Q: The target is the dinitrogenase iron-molybdenum cofactor biosynthesis protein from Desulfonatronovibrio: MAPFKNPENIRALVTVHDHNISPRFDHTLEVLIVEKSSDGRIVDRKNLLLSEPSAEEVCNIVQTESVRDVICGGLDEEFYQYLTWKKITVYDNIIGPVDSVLNAWQKNRLKQDKIFR

The starting nanobody, numbered sequentially, is: QVQLVESGGGLVQTGDSLRLSCAASGRDFSDYSMGWFRQAPGKERELVAAIQAFRGKIYYADFAKGRFTISRDNAKNMLYLRMSSLKPEDTAVYYCAASLGLHSDWRVSHVNYWGQGTQVTVSS

Computed backbone of the complex, before any changes:
Amino acid sequence: MAPFKNPENIRALVTVHDHNISPRFDHTLEVLIVEKSSDGRIVDRKNLLLSEPSAEEVCNIVQTESVRDVICGGLDEEFYQYLTWKKITVYDNIIGPVDSVLNAWQKNRLKQDKIFR
Amino acid sequence: QVQLVESGGGLVQTGDSLRLSCAASGRDFSDYSMGWFRQAPGKERELVAAIQAFRGKIYYADFAKGRFTISRDNAKNMLYLRMSSLKPEDTAVYYCAASLGLHSDWRVSHVNYWGQGTQVTVSS
């Protein structure tokens, strides 16, 4: 795994279902990895598909992709505590379109338990 | 990155006890879940015991329960396996393993780093 070329950039993992945040972390089949620069511009993005739903595999992708922020829907307490123990910032219980949620994240205005239209 | 070096293997007799050690080099040892696997000639590599980094949950294979004890010392970057009541069927190469992942059931595919192994031979 290659390190970031610019250490000021931040990566987020977003759980995705049909262009929206996936309702449940452990039912996720698609994750989006986005990287933003310090000024909030998206500098890279990629989608990863899982062959079957697995909260453990999503957590493992967080580690292998050097993710700092996780953006997801419903998240069991065990996985929330694991991610925070790994010093990941978790925005859980997010509802809404991925693009709207990413816009808030880029502006450092995303908060947990938020619904977007 | 972590490098793992096992020691403590050898030839022992049925019923003996033996303690294996694994020295880890590298940073952030406490972030790794650690485990022992073994492989007898002609057999698949199998989990013996593991200790998760997150909250220290310990996991034993059925054959190890009651006879083997896994432990770790994060201050010294050491992982241990105390084996008692050894049987000839415990003869194998024993491997130290490290994982950065979260796993409720350890498989060979979950291991990120392996040691070179230490031979344990139990004579009848």

A: All structures and outcomes here are computed rather than measured, with each effect judged by comparing predicted interfaces.

Q: What does Leu102Ile do in the binder's CDR3 loop?

A: Predicted affinity increases, and this candidate becomes the parent. Leucine rests against the target's Glu56, Phe79 and Tyr82, while its backbone hydrogen-bonds to Asn60. Isoleucine keeps all of these except Phe79. Branching closer to the backbone may suit the loop's shape, but the contacts alone do not explain the gain.

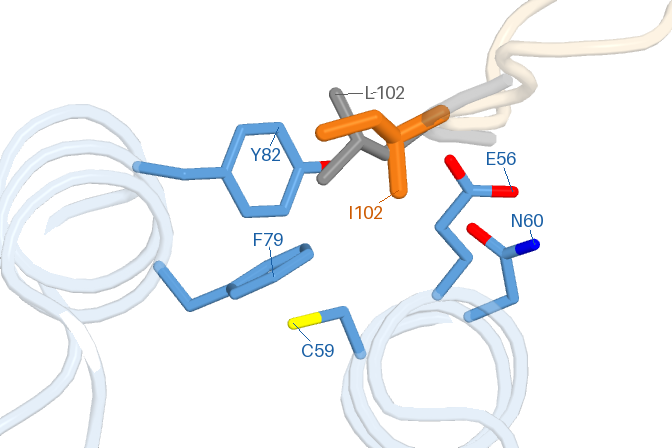
Leu102Ile, with the old side chain gray, the new one orange, and target residues Glu56, Cys59, Asn60, Phe79 and Tyr82 blue. Throughout, dashed lines are the polar contacts of just the one model drawn; the text counts only contacts that most of the models share.

Q: And Leu100Asp, in the same loop?

A: Predicted binding is about the same, so the parent stays. Leucine only grazes the target's Gln63, Tyr82 and Lys86. Aspartate forms a backbone hydrogen bond with Lys86, but neither that bond nor the added negative charge brings a clear benefit.

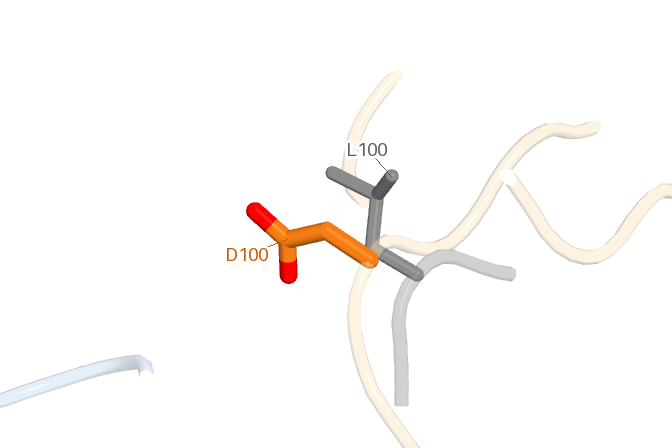
Leu100Asp, with no target residue near enough to be drawn.

Q: How does Arg55Thr fare in CDR2?

A: It is predicted to weaken binding greatly. Arginine hydrogen-bonds to the target's Gln81, whereas with threonine the binder has no reliable placement. A short, branched side chain may simply be unable to reach this target helix.

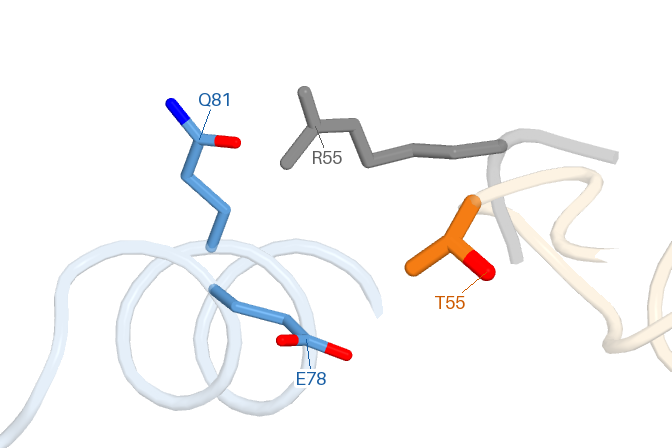
Arg55Thr beside target residues Glu78 and Gln81.

Q: What about combining Asp31Glu in CDR1, Phe54Tyr in CDR2 and Leu100Asn in CDR3?

A: The combination is disfavored by the calculation. In the parent, Phe54 nestles against the target's Gln81, Tyr82 and Trp85, while binder residues Asp31 and Leu100 make only glancing contact. The candidate's pose is uncertain. Tyrosine's added hydroxyl might sit poorly in that largely aromatic patch, but no single mutation can be blamed.

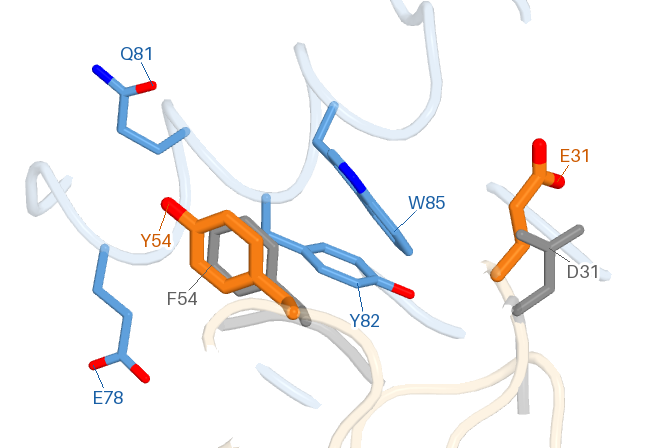
Phe54Tyr and Asp31Glu, with target residues Glu78, Gln81, Tyr82 and Trp85.

Q: What happens with Asp31Pro alone?

A: Predicted binding is far weaker. Aspartate merely brushes the target's Trp85 and Lys86, so those contacts hardly explain why the candidate lacks a dependable pose. Proline restricts the backbone and removes its amide hydrogen, which may distort CDR1.

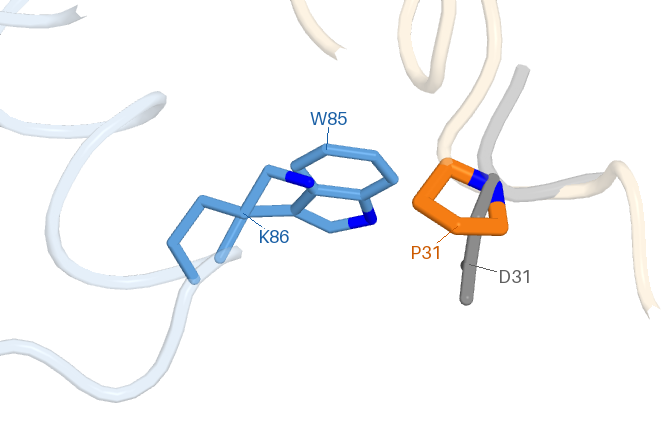
Asp31Pro laid onto the parent's pose, near target residues Trp85 and Lys86.

Q: Suppose Ala53Ile in CDR2 comes with Leu100Val and Ser104Arg in CDR3?

A: Predicted affinity decreases. The parent's Ala53 lies against the target's Trp85, its Leu100 is peripheral, and its Ser104 hydrogen-bonds to the target's Glu56 through both backbone and side chain. The candidate cannot be placed with confidence. Arginine could in principle pair with glutamate, yet extra bulk there or at position 53 may interfere; the effects cannot be separated.

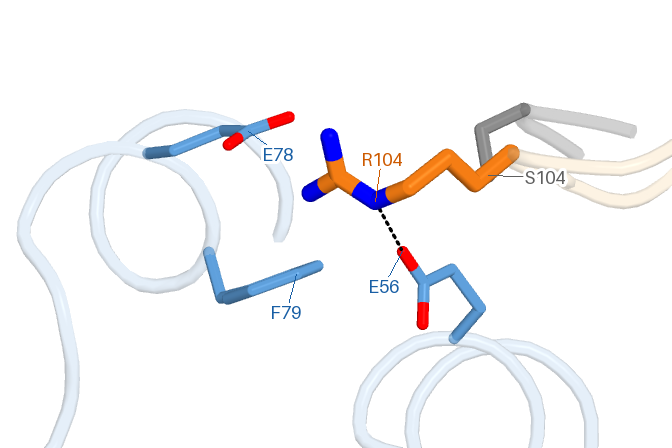
Ser104Arg, with target residues Glu56, Glu78 and Phe79.

Q: What does Ser104Leu do by itself?

A: It is predicted to diminish binding sharply. No trustworthy pose replaces the one in which serine bonds to the target's Glu56. Leucine is larger and has no side-chain hydrogen-bond donor, so either crowding or lost polarity could be responsible.

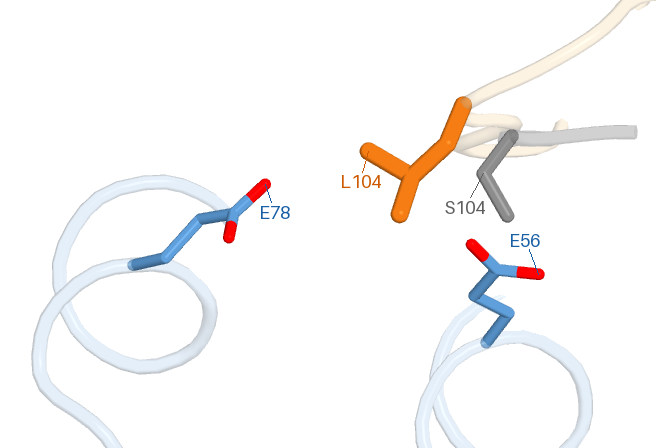
Ser104Leu near target residues Glu56 and Glu78.

Q: And Ser104Ala?

A: This too is strongly disfavored by the calculation, and the binder's placement is again unresolved. Alanine just removes serine's hydroxyl, so crowding cannot account for it. Together with leucine, it suggests that the target's Glu56 needs a hydrogen-bonding side chain here.

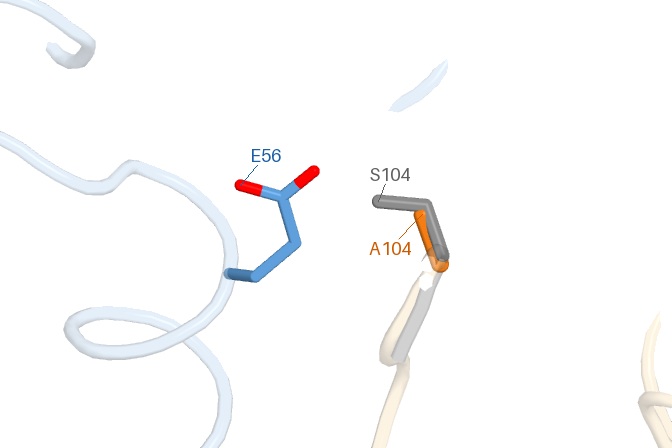
Ser104Ala next to target residue Glu56.

Q: What comes of Leu100Ser?

A: Predicted affinity is essentially unchanged, and the parent still carries only Leu102Ile. Serine skims the target's Gln63, Tyr82 and Lys86 just as leucine does. Since aspartate is also tolerated, this side chain seems to matter little in the current pose.

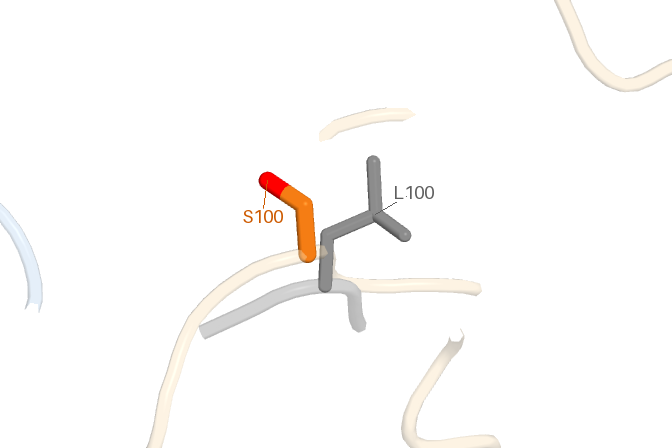
Leu100Ser, with no target residue within drawing distance.

Q: Back in CDR2, what about Arg55Phe?

A: Predicted binding is far stronger, making this the new parent. Arginine's hydrogen bond to the target's Gln81 gives way to a ring packed against Glu78, Phe79 and Tyr82. A broad hydrophobic face probably suits those aromatic neighbours, and threonine offers nothing comparable.

Other contacts shift too. The binder's Asp31 now leans on Trp85, and its Leu100 meets Gln63 and makes a backbone hydrogen bond with Lys86. Its Ser104 loses the backbone bond to Glu56 but keeps the side-chain one.

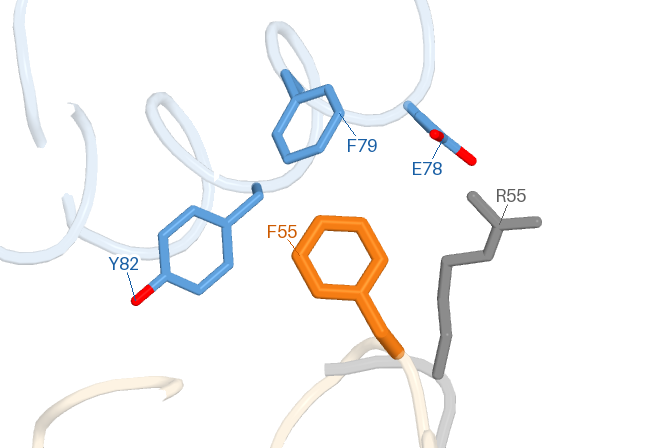
Arg55Phe, with the old binder laid onto the new pose beside target residues Glu78, Phe79 and Tyr82.

Q: How does His103Tyr in CDR3 compare?

A: The calculation has no clear preference, so histidine stays. Histidine both touches and hydrogen-bonds to the target's Asn60, while tyrosine keeps only the packing. That bond appears dispensable when another ring takes its place.

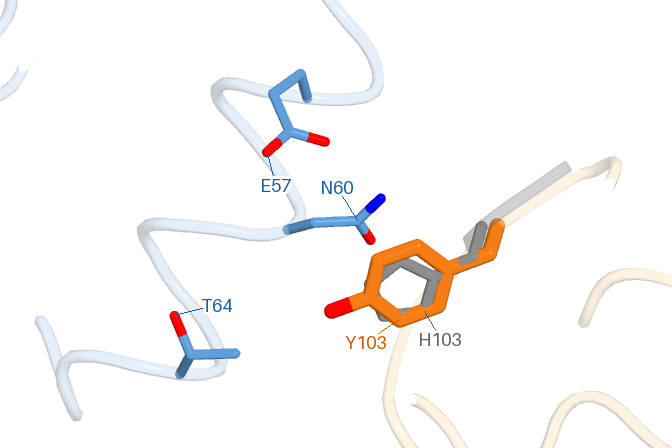
His103Tyr, with target residues Glu57, Asn60 and Thr64.

Q: What is the effect of Gln52Pro in CDR2?

A: Predicted affinity decreases steeply. Glutamine hydrogen-bonds to the target's Glu56, and the proline candidate finds no convincing pose. Proline cannot donate that bond, and it may also bend the loop that presents the binder's Phe54 and Phe55.

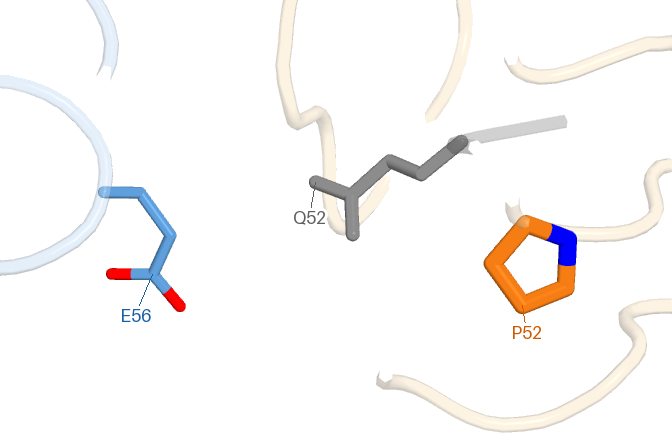
Gln52Pro beside target residue Glu56.

Q: And Gln52Asn, Phe55Leu and Ile58Thr together, all in CDR2?

A: They are predicted to weaken binding. The shorter Asn52 loses the bond to the target's Glu56, and Leu55 holds on to Glu78 but not Phe79 or Tyr82. Binder position 58 has no lasting contact either way. The binder's Asp31 also gives up its packing on Trp85, and its Leu100 the packing on Gln63 and bond to Lys86. Reduced reach at 52 and 55 is a plausible cause, though neither is isolated.

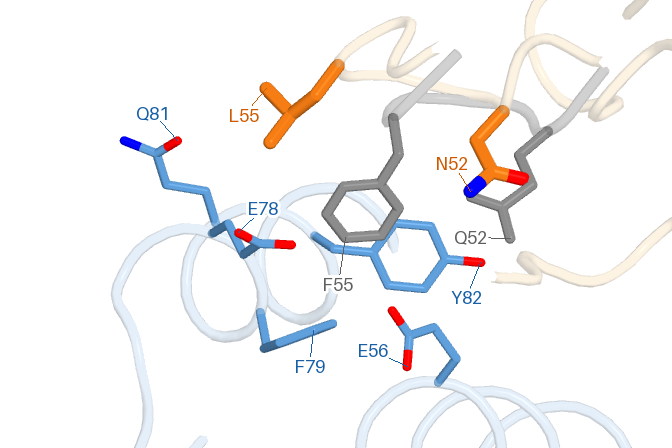
Phe55Leu and Gln52Asn, with target residues Glu56, Glu78, Phe79, Gln81 and Tyr82.

Q: What about Asp31Gln in CDR1 with His103Tyr and Ser104Asn in CDR3?

A: This set is predicted to boost binding, and the candidate becomes the parent. Gln31 stays against the target's Trp85 and adds a backbone hydrogen bond with Lys86. Tyr103 rests on Asn60 without histidine's hydrogen bond. Asn104 preserves the bond to Glu56, as its amide can donate where alanine and leucine cannot. His103Tyr alone is neutral, which hints at the other mutations or their combination, without singling one out.

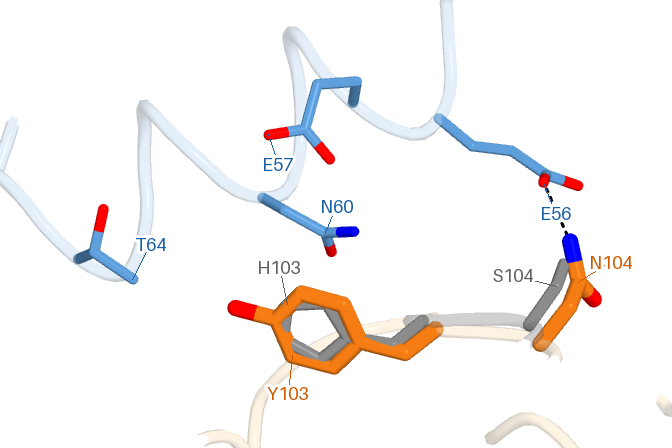
His103Tyr and Ser104Asn, with target residues Glu56, Glu57, Asn60 and Thr64.

Q: What does Gln52His do to this parent?

A: Predicted binding is weaker. Gln52 now only grazes the target's Glu56, and histidine makes no consistent contact. The binder also loses Gln31's packing on Trp85 and Asn104's bond to Glu56, so glutamine may help position the surrounding loops.

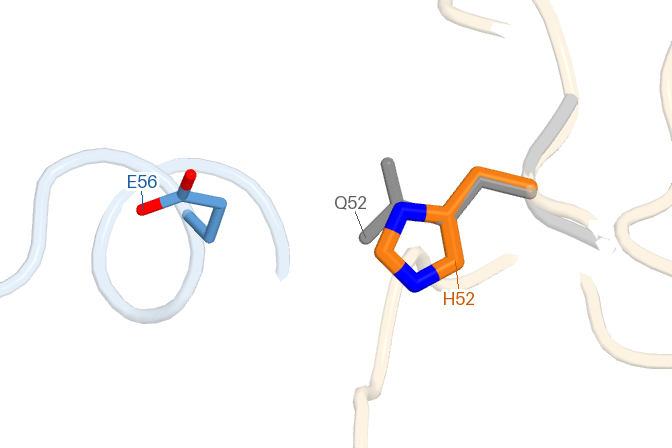
Gln52His near target residue Glu56.

Q: How do Gln52Ile and Phe55Leu in CDR2 fare with Tyr103Leu in CDR3?

A: The calculation disfavors them heavily. Ile52 brushes the target's Tyr82 instead of Glu56, Leu55 keeps Glu78 and Tyr82 but loses Phe79, and Leu103 lets go of Asn60. The binder's Asn104 no longer bonds to Glu56.

New contacts do appear: the binder's Ala53 touches Trp85, its Lys57 forms a salt bridge with Glu78, and its Tyr59 hydrogen-bonds to Glu56. They apparently fail to compensate, and the loss cannot be assigned to one mutation.

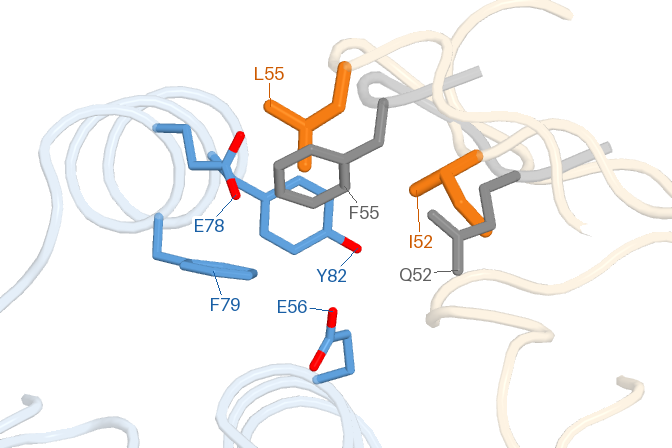
Phe55Leu and Gln52Ile, with target residues Glu56, Glu78, Phe79 and Tyr82.

Q: Which design is best overall?

A: It carries Asp31Gln, Arg55Phe, Leu102Ile, His103Tyr and Ser104Asn, with a confidently modelled interface and far stronger predicted binding than the start. Its sequence is: QVQLVESGGGLVQTGDSLRLSCAASGRDFSQYSMGWFRQAPGKERELVAAIQAFFGKIYYADFAKGRFTISRDNAKNMLYLRMSSLKPEDTAVYYCAASLGIYNDWRVSHVNYWGQGTQVTVSS

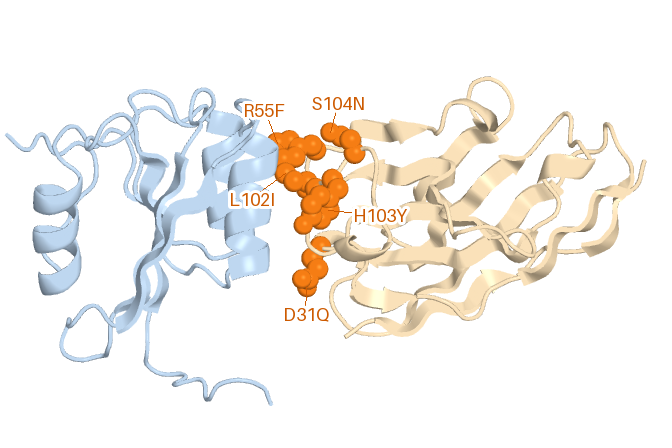
The final complex, with the target pale blue, the binder pale orange and the mutated side chains as orange spheres.

Q: What does this target want from a binder?

A: The predictions favor aromatic rings in CDR2 against the target's helical patch: Phe55 on Glu78, Phe79 and Tyr82, and Phe54 on Gln81, Tyr82 and Trp85. In CDR3 they favor isoleucine at 102, packed against Glu56 and Tyr82 with a backbone bond to Asn60, and a compact hydrogen-bond donor at 104, serine or asparagine, facing Glu56. Either histidine or tyrosine at 103 can cover Asn60.

The binder's Gln31 and Leu100 lie against Trp85 and Gln63 respectively, and both make backbone bonds with Lys86. Position 100 accepts small polar residues, at least before Phe55 is present.

The predictions also favor keeping the binder's Gln52, and avoiding proline at 31 or 52, threonine at 55 and nonpolar side chains at 104. Leucine at 55 looks unfavorable too, though it appears only alongside other mutations.